# Substitutions in a minibinder against a DUF5753 protein

The target is a DUF5753 domain-containing protein from Pseudonocardiaceae.

Target sequence: MMDLARNLGKKGDWTGYKAVYREAARMLIDLEAHCDRIREMRAEIIPGLLQTQNYVRALTRLPSPFSDSFDEDEIVKARRDRQALLEREVNLSFVLSESALRRVYGDHAVMREQMNRLVDVANMPNVLVQVLPLASANQTSYGWLSFAMIHVPGPGIAAPLNLVHLEQYDDERYIDDPTLVEGYERLWGFLQAAALGPVESVDFIGEVAEEYS

Starting minibinder: SRVSIDEEELEELVEFLEKIVRHHAERNGREDLIDELERLIERLRRKLRRNGGIDLREVVRMLDRFAEEGGMKNAVFPLLVKRLRRYAEEHR

A model of the two together, with the target as the first chain:
Amino acid sequence: MMDLARNLGKKGDWTGYKAVYREAARMLIDLEAHCDRIREMRAEIIPGLLQTQNYVRALTRLPSPFSDSFDEDEIVKARRDRQALLEREVNLSFVLSESALRRVYGDHAVMREQMNRLVDVANMPNVLVQVLPLASANQTSYGWLSFAMIHVPGPGIAAPLNLVHLEQYDDERYIDDPTLVEGYERLWGFLQAAALGPVESVDFIGEVAEEYS
Amino acid sequence: SRVSIDEEELEELVEFLEKIVRHHAERNGREDLIDELERLIERLRRKLRRNGGIDLREVVRMLDRFAEEGGMKNAVFPLLVKRLRRYAEEHR
Repeated sequence: MMDLARNLGKKGDWTGYKAVYREAARMLIDLEAHCDRIREMRAEIIPGLLQTQNYVRALTRLPSPFSDSFDEDEIVKARRDRQALLEREVNLSFVLSESALRRVYGDHAVMREQMNRLVDVANMPNVLVQVLPLASANQTSYGWLSFAMIHVPGPGIAAPLNLVHLEQYDDERYIDDPTLVEGYERLWGFLQAAALGPVESVDFIGEVAEEYS
Repeated sequence: SRVSIDEEELEELVEFLEKIVRHHAERNGREDLIDELERLIERLRRKLRRNGGIDLREVVRMLDRFAEEGGMKNAVFPLLVKRLRRYAEEHR
């Protein structure tokens, strides 16, 4: 039987829980340094790799359910440093639920800037952005899911690392079980097939940007 | 022991391991890990030359020890070692 007092001691850093997820300390950054492909599905927020600085600040300023504090500028810098990945020879594919485009963080100016950034990055040769509409007639849509799939190539017997990355506000998980990874591969296929094509997706995002005027 | 790796396979693995560890060392100010890895690689090469190959499970044990002694937690290197261990177990 687990001792409640011992459990509370381990979680006695609730005030610092976001600090353990400081961008600079995350294993995700190391994986990104060695990967050649990321596929990311987001339902409610813009992927971190695509976030403008003002969007990051808006998220950082949300009321915390814990009594914690963090250096906003440190978080913004770390998120920006990750985005150097966009300029590398890495294949980046994103499926964004329409809900991620419409849930307002900050204000309409922040969101319009964010939509314009998505249009800009979608023009990059190594970046694919697709939108999953709320009004999709496709019944295979899993629009509530959020995950990233990260592929790190390796030589022969090292065989590539294939990881699924999941985030919650208080935890993150890296899945390397081949059976589970294979299931997420199929889910990615369903999501990508249900989403708008790339050209239609850019047009959709541009229309959302105009709505934020 | 059912998986033996040869010199070419070892050198490919070594090149990959050096890339992973160098990045980790640079990011964390741990230049000592680069020297420790070089010593580990030389031990692997000596074992391979003596036996005409090396058991992948032995390679995994040496890599696990390196990661543990180096304090490499929440890093790519331990995930790579875990992947290699799974490969060795699947091909027993």

All structures and outcomes here come from computational prediction, not from laboratory measurement.

## Leucine in place of Glu12

Leucine in place of Glu12, in the binder's first helix, left predicted affinity essentially unchanged. Glutamate had only grazed the target's loop at Pro155 and Gly156, whereas leucine rested against Pro155. A greasy side chain suits a proline ring, but this contact apparently added little. The starting design remained the parent, the best design so far and the basis for the next variant.

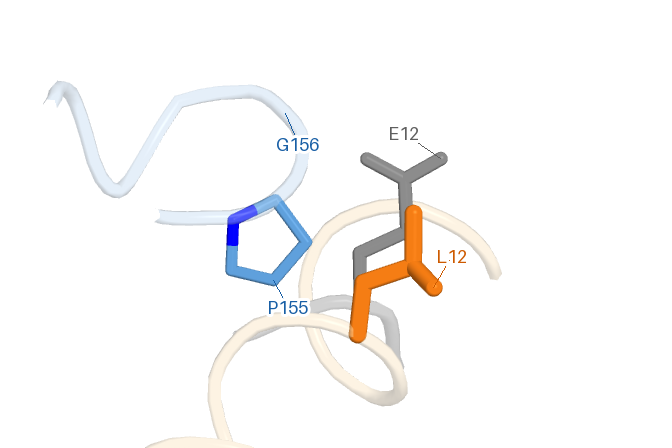
Leucine (orange) in place of the binder's Glu12 (gray), beside the target's Pro155 and Gly156 (blue). Throughout, dashed lines are the polar contacts of just the one model drawn; some don't hold up in repeat predictions, and the text doesn't count them.

## Isoleucine in place of His23

Predicted affinity decreased with isoleucine in place of His23, also in the first helix. Histidine had lain across Asp30, Ala33 and His34 on a target helix, and isoleucine reached only His34. A compact, branched side chain probably could not cover this surface as a flat ring did. The substitution was dropped.

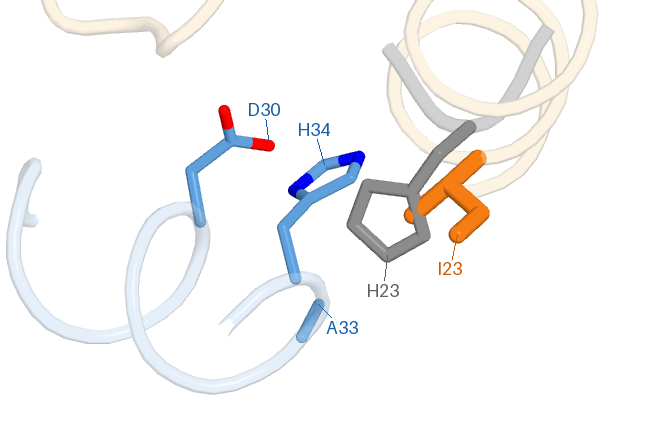
Isoleucine in place of His23, with the target's Asp30, Ala33 and His34.

## Leucine in place of Asn74

Leucine in place of Asn74, in the loop before the binder's fourth helix, was predicted to be tolerated. Asparagine had brushed the target's Met27, while leucine found no lasting partner. Other contacts were traded: the backbone of the binder's Val76 gained a hydrogen bond to the target's Asp30, for example, as the binder's His23 left that residue. With no net gain, the parent stayed.

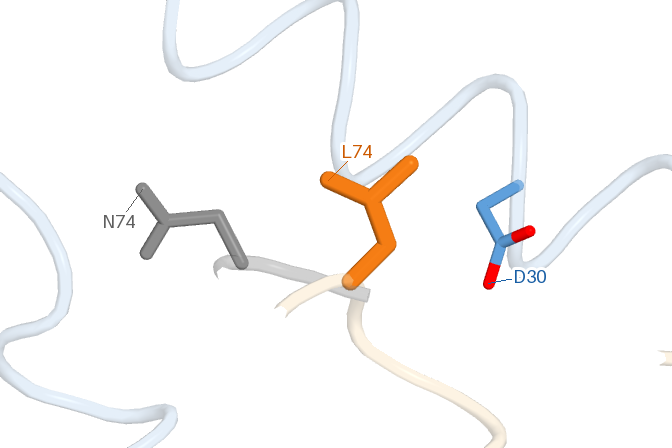
Leucine in place of Asn74 near the target's Asp30, with the old binder overlaid on the new pose.

## Glutamate in place of Ala75

In the same loop, glutamate in place of Ala75 was predicted to be damaging. Alanine had made glancing contact with the target's Met27. Glutamate put a negative charge near the target's Asp30, which also lost its contact with the binder's His23. Repulsion between the carboxylates may have contributed, though this loop position could simply be sensitive to changes in shape. Alanine was kept.

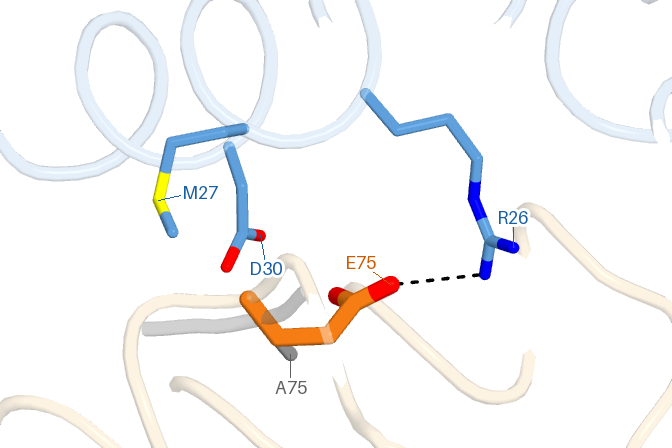
Glutamate in place of Ala75, with the target's Arg26, Met27 and Asp30.

## Phenylalanine in place of His23

Predicted affinity increased with phenylalanine in place of His23. The new ring covered the same target residues as histidine: Asp30, Ala33 and His34. Since isoleucine had fared worse, greasiness alone seems insufficient here. The likelier explanation is that phenylalanine preserved the flat shape while offering more nonpolar surface. This variant became the parent.

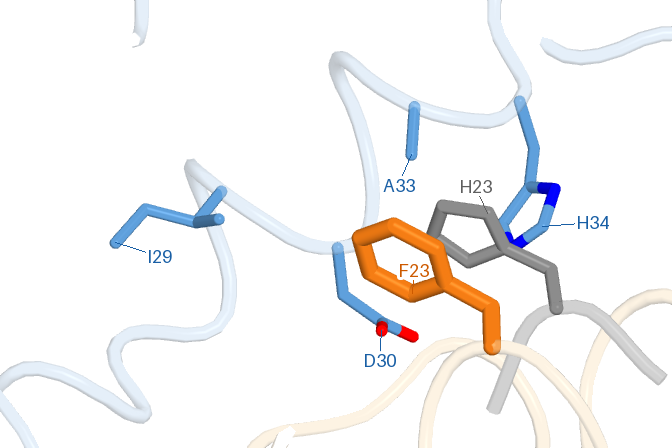
Phenylalanine in place of His23, with the target's Ile29, Asp30, Ala33 and His34.

## Leucine in place of Lys73

Leucine in place of Lys73, in the binder's loop before the fourth helix, decreased predicted affinity. Lysine had no persistent contact with the target, and leucine only skimmed its Asp30. The binder shifted, however, separating its Phe23 from the target's Asp30 and its Ile5 from the target's Ile157. The cost may have come from that repositioning, and lysine was retained.

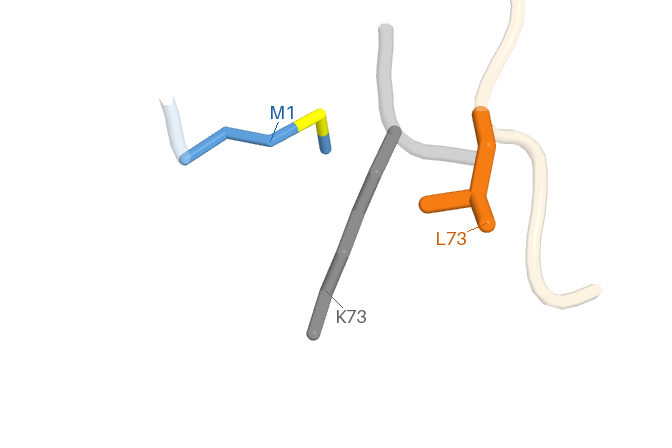
Leucine in place of Lys73, with the target's Met1.

## Serine in place of Gly53

Serine in place of Gly53, in another binder loop, made no appreciable difference to predicted affinity. Neither residue engaged the target, and the loop appeared to accommodate a small side chain. The parent was unchanged.

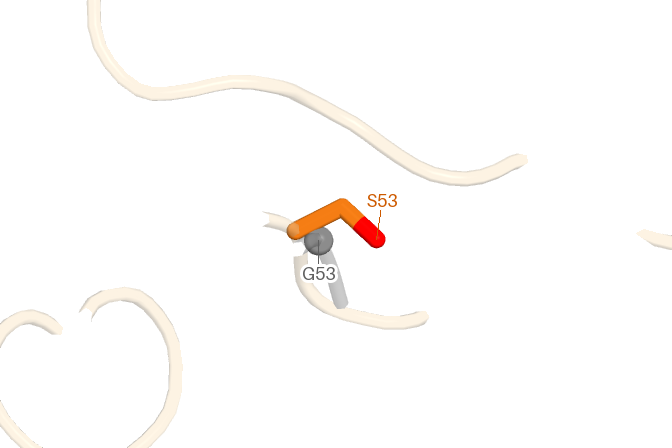
Serine in place of Gly53, with no target residue near enough to show.

## Leucine in place of Ile20

Back in the binder's first helix, leucine in place of Ile20 was predicted to be tolerated. Both isomers leaned against the target's His34, suggesting that this contact does not depend on where the side chain branches. Isoleucine stayed in the parent.

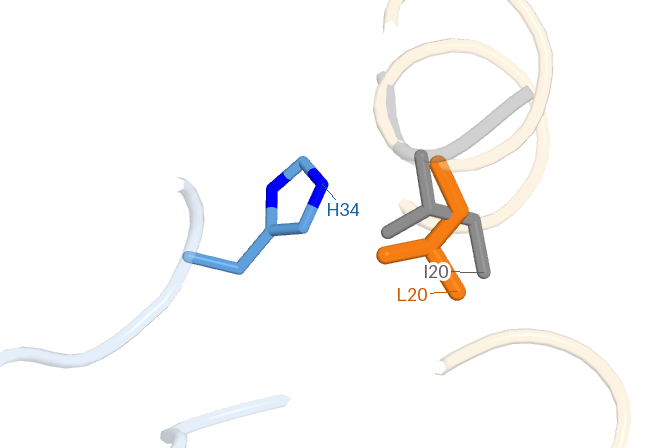
Leucine in place of Ile20, next to the target's His34.

## Tyrosine in place of Ile20

Predicted affinity held steady with tyrosine in place of Ile20. Tyrosine kept the contact with the target's His34 and added a hydrogen bond to the backbone of its Pro153. Meanwhile, the binder's Leu13 and Phe16 lost touch with the target's Pro155 and Val152, respectively. Those losses, or the cost of stripping water from the hydroxyl, may have offset the new bond. Tyrosine was not carried forward.

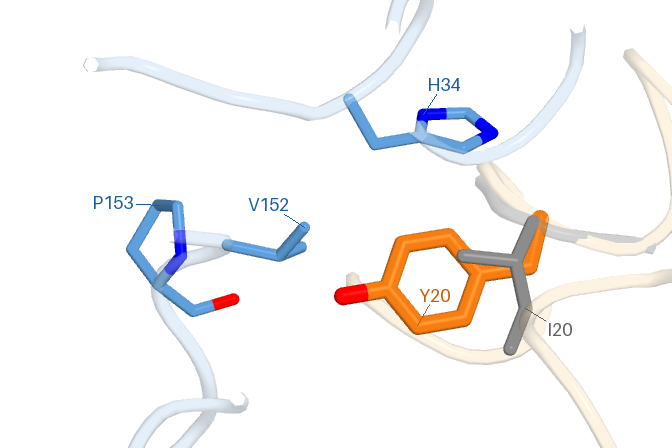
Tyrosine in place of Ile20, with the target's His34, Val152 and Pro153.

## Methionine in place of Glu12

Methionine in place of Glu12 was predicted to be neutral. In this parent, glutamate formed a hydrogen bond to the backbone of the target's Gly156, which methionine exchanged for nonpolar contact with neighboring Pro155. Together with the leucine variant, this suggested that polar and greasy side chains serve about equally well here. Glutamate remained.

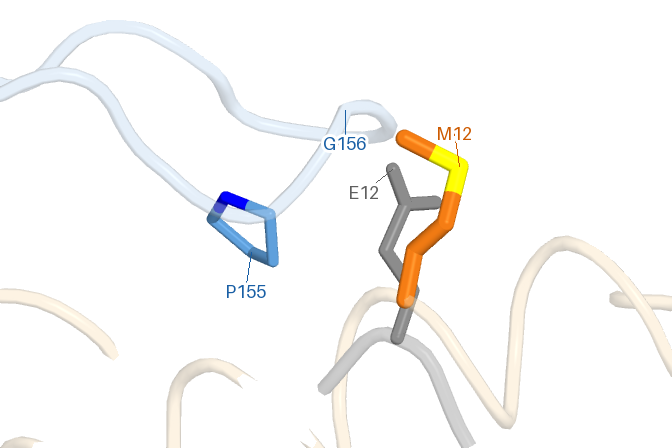
Methionine in place of Glu12, beside the target's Pro155 and Gly156.

## Methionine in place of Leu84

Methionine in place of Leu84, in the binder's fourth helix, was predicted to be advantageous. Leucine had touched Ile157 and Ala158 in the target's loop, while methionine touched only Ala158, so the direct contacts do not explain the gain.

Elsewhere, the binder's His24 gained a hydrogen bond to the target's Asp30, and the binder's Phe16 and Leu80 met the target's Ala158 and Leu161, respectively. Some first-helix contacts with the target's Val152, Pro155 and Ile157 were lost. Flexible, unbranched methionine may have let the helices settle more favorably. This variant became the parent, carrying both Phe23 and Met84.

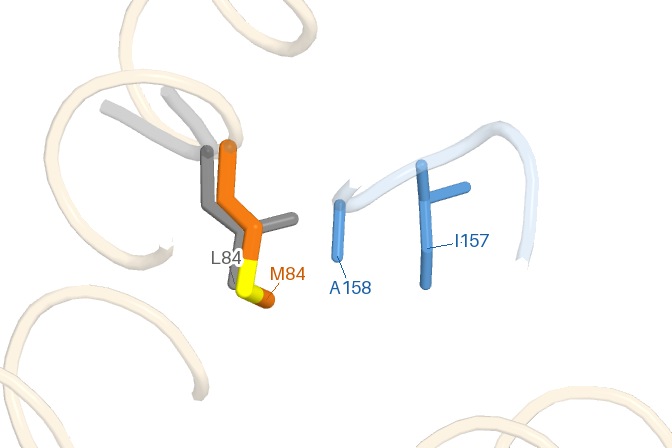
Methionine in place of Leu84, with the target's Ile157 and Ala158.

## Aspartate in place of Glu89

Near the end of the binder's fourth helix, aspartate in place of Glu89 had no clear effect on predicted affinity. The substitution kept the charge, and neither side chain held on to the target. The binder's Arg83 lost contact with the target's Leu161 without evident cost. The parent stood.

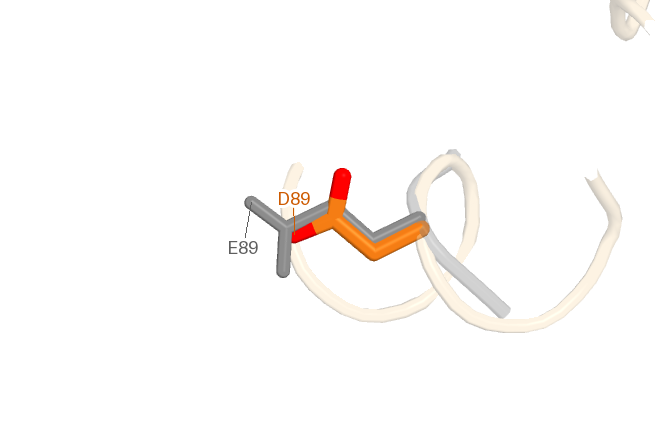
Aspartate in place of Glu89, with no target residue within drawing range.

## Asparagine in place of Arg83

Asparagine in place of Arg83, in the fourth helix, was predicted to be tolerated. Arginine had formed hydrogen bonds to the target's backbone at Gly156, Ala159 and Pro160 while lying along Ala158, Ala159 and Leu161. The shorter asparagine bonded to the backbone at Ala158 and Pro160 and still nestled against Ala158. Hydrogen bonding to this loop may therefore matter more than length or positive charge. Arginine was kept.

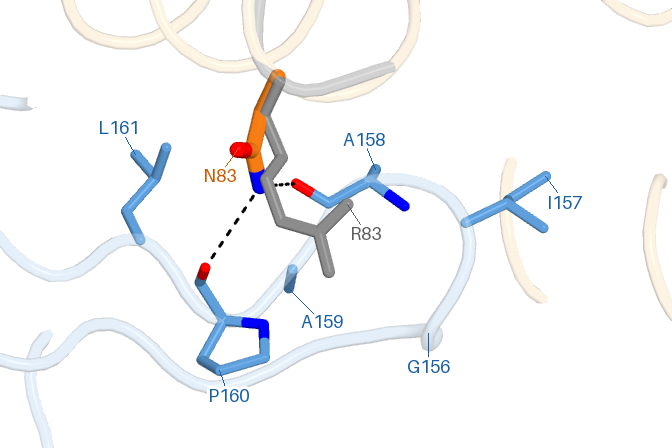
Asparagine in place of Arg83, with the target's Gly156 through Leu161.

## Glycine in place of Ala75

Predicted affinity decreased with glycine in place of Ala75. Alanine had lightly touched the target's Met27, and glycine made faint contact with both Met27 and Asp30. The target's Asp30 gained a hydrogen bond to the backbone of the binder's Val76, but lost its hydrogen bond with the binder's His24 and its salt bridge with the binder's Arg27.

Because glutamate had also been unfavorable, charge cannot be the whole story at this position. Alanine may help the loop hold a useful shape, and it stayed.

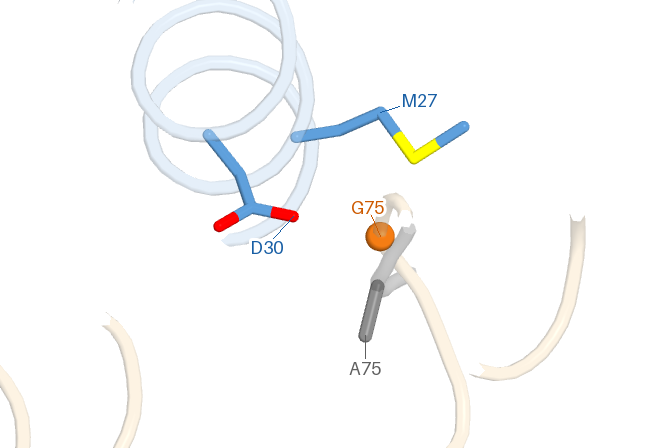
Glycine in place of Ala75, with the target's Met27 and Asp30.

## Serine in place of His24

Serine in place of His24, in the binder's first helix, caused a large decrease in predicted affinity. Histidine had supplied a hydrogen bond to the target's Asp30, whereas serine, probably too short, no longer engaged the target. The binder's Phe16 and Leu80 also lost the contacts that had appeared with Met84. Histidine may thus support the wider fit as well as its own bond. The variant was set aside.

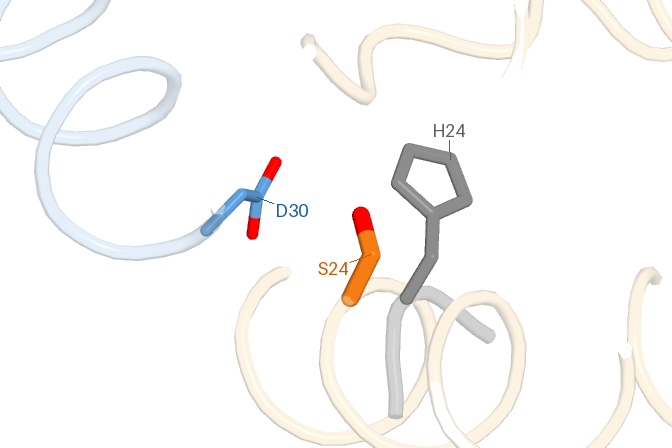
Serine in place of His24, near the target's Asp30.

## Isoleucine in place of Asn74

Isoleucine in place of Asn74 was predicted to be damaging. A faint contact with the target's Met27 gave way to an equally faint one with its Asp30, and the binder's His24 and Arg27 both lost their bonds to that aspartate. Leucine had been tolerated here, so nonpolar character alone is an unlikely cause. Branching next to the backbone may have strained the loop, although leucine was tested in an earlier parent. Asparagine was retained.

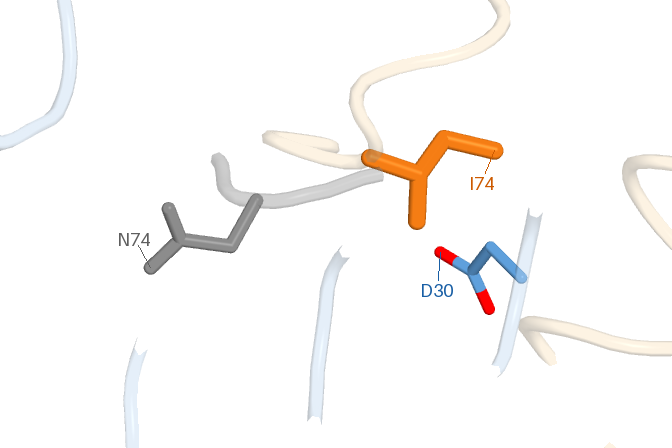
Isoleucine in place of Asn74 near the target's Asp30, with the old binder superimposed on the new pose.

## Arginine in place of Lys19

Arginine in place of Lys19, in the binder's first helix, left predicted affinity about where it was. Both long, positively charged side chains only brushed the target's His34, so the exchange altered little. The parent kept lysine.

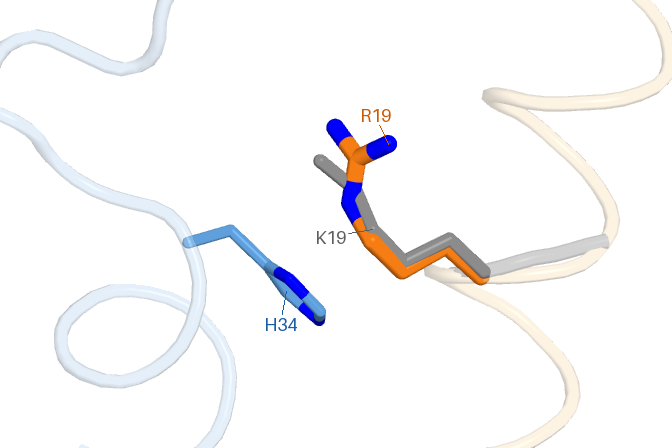
Arginine in place of Lys19, beside the target's His34.

## The final design

The best design carried phenylalanine in place of His23 and methionine in place of Leu84. Its predicted affinity was far higher than the starting design's, and its interface was modelled with confidence.

Final sequence: SRVSIDEEELEELVEFLEKIVRFHAERNGREDLIDELERLIERLRRKLRRNGGIDLREVVRMLDRFAEEGGMKNAVFPLLVKRMRRYAEEHR

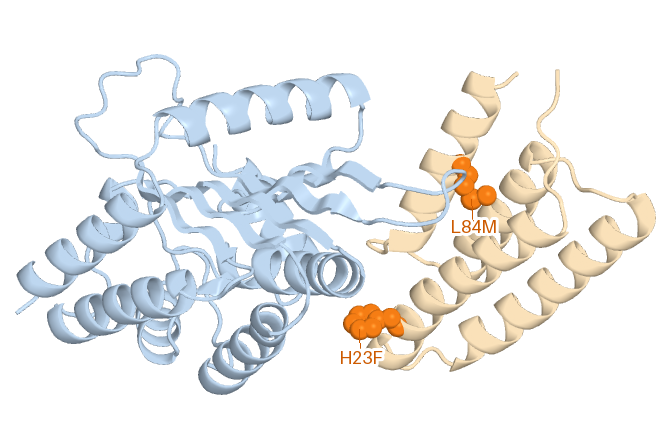
The final complex, with the target in pale blue, the binder in pale orange, and Phe23 and Met84 as orange spheres.

## What this target wants from a binder

Along the target helix bearing Asp30 and His34, the predictions favor a flat, nonpolar ring at binder position 23 and hydrogen-bond donors that can reach Asp30, as the binder's His24 and Arg27 did. Binder position 20 accepted isoleucine, leucine or tyrosine against the target's His34.

At the target's loop from Gly154 to Pro160, the predictions favor methionine over leucine at binder position 84. Position 83 accepted arginine or asparagine, both able to bond to the loop's backbone, and the binder's Ile5, Leu13, Phe16 and Tyr87 supplied nonpolar cover. Nearby, the binder's Val76, Leu79 and Leu80 together covered the target's Met27, Leu31, Leu161 and Leu163, while the binder's Lys82 paired with the target's Asp176. These supporting residues were never substituted, so their roles rest on modelled contacts alone.

The predictions argue against isoleucine at binder position 23 and, most strongly, against shortening His24 to serine. They also favor leaving the binder's loop from Lys73 to Ala75 alone: it made little direct contact, yet most substitutions there disturbed interactions with the target's Asp30 and decreased predicted affinity.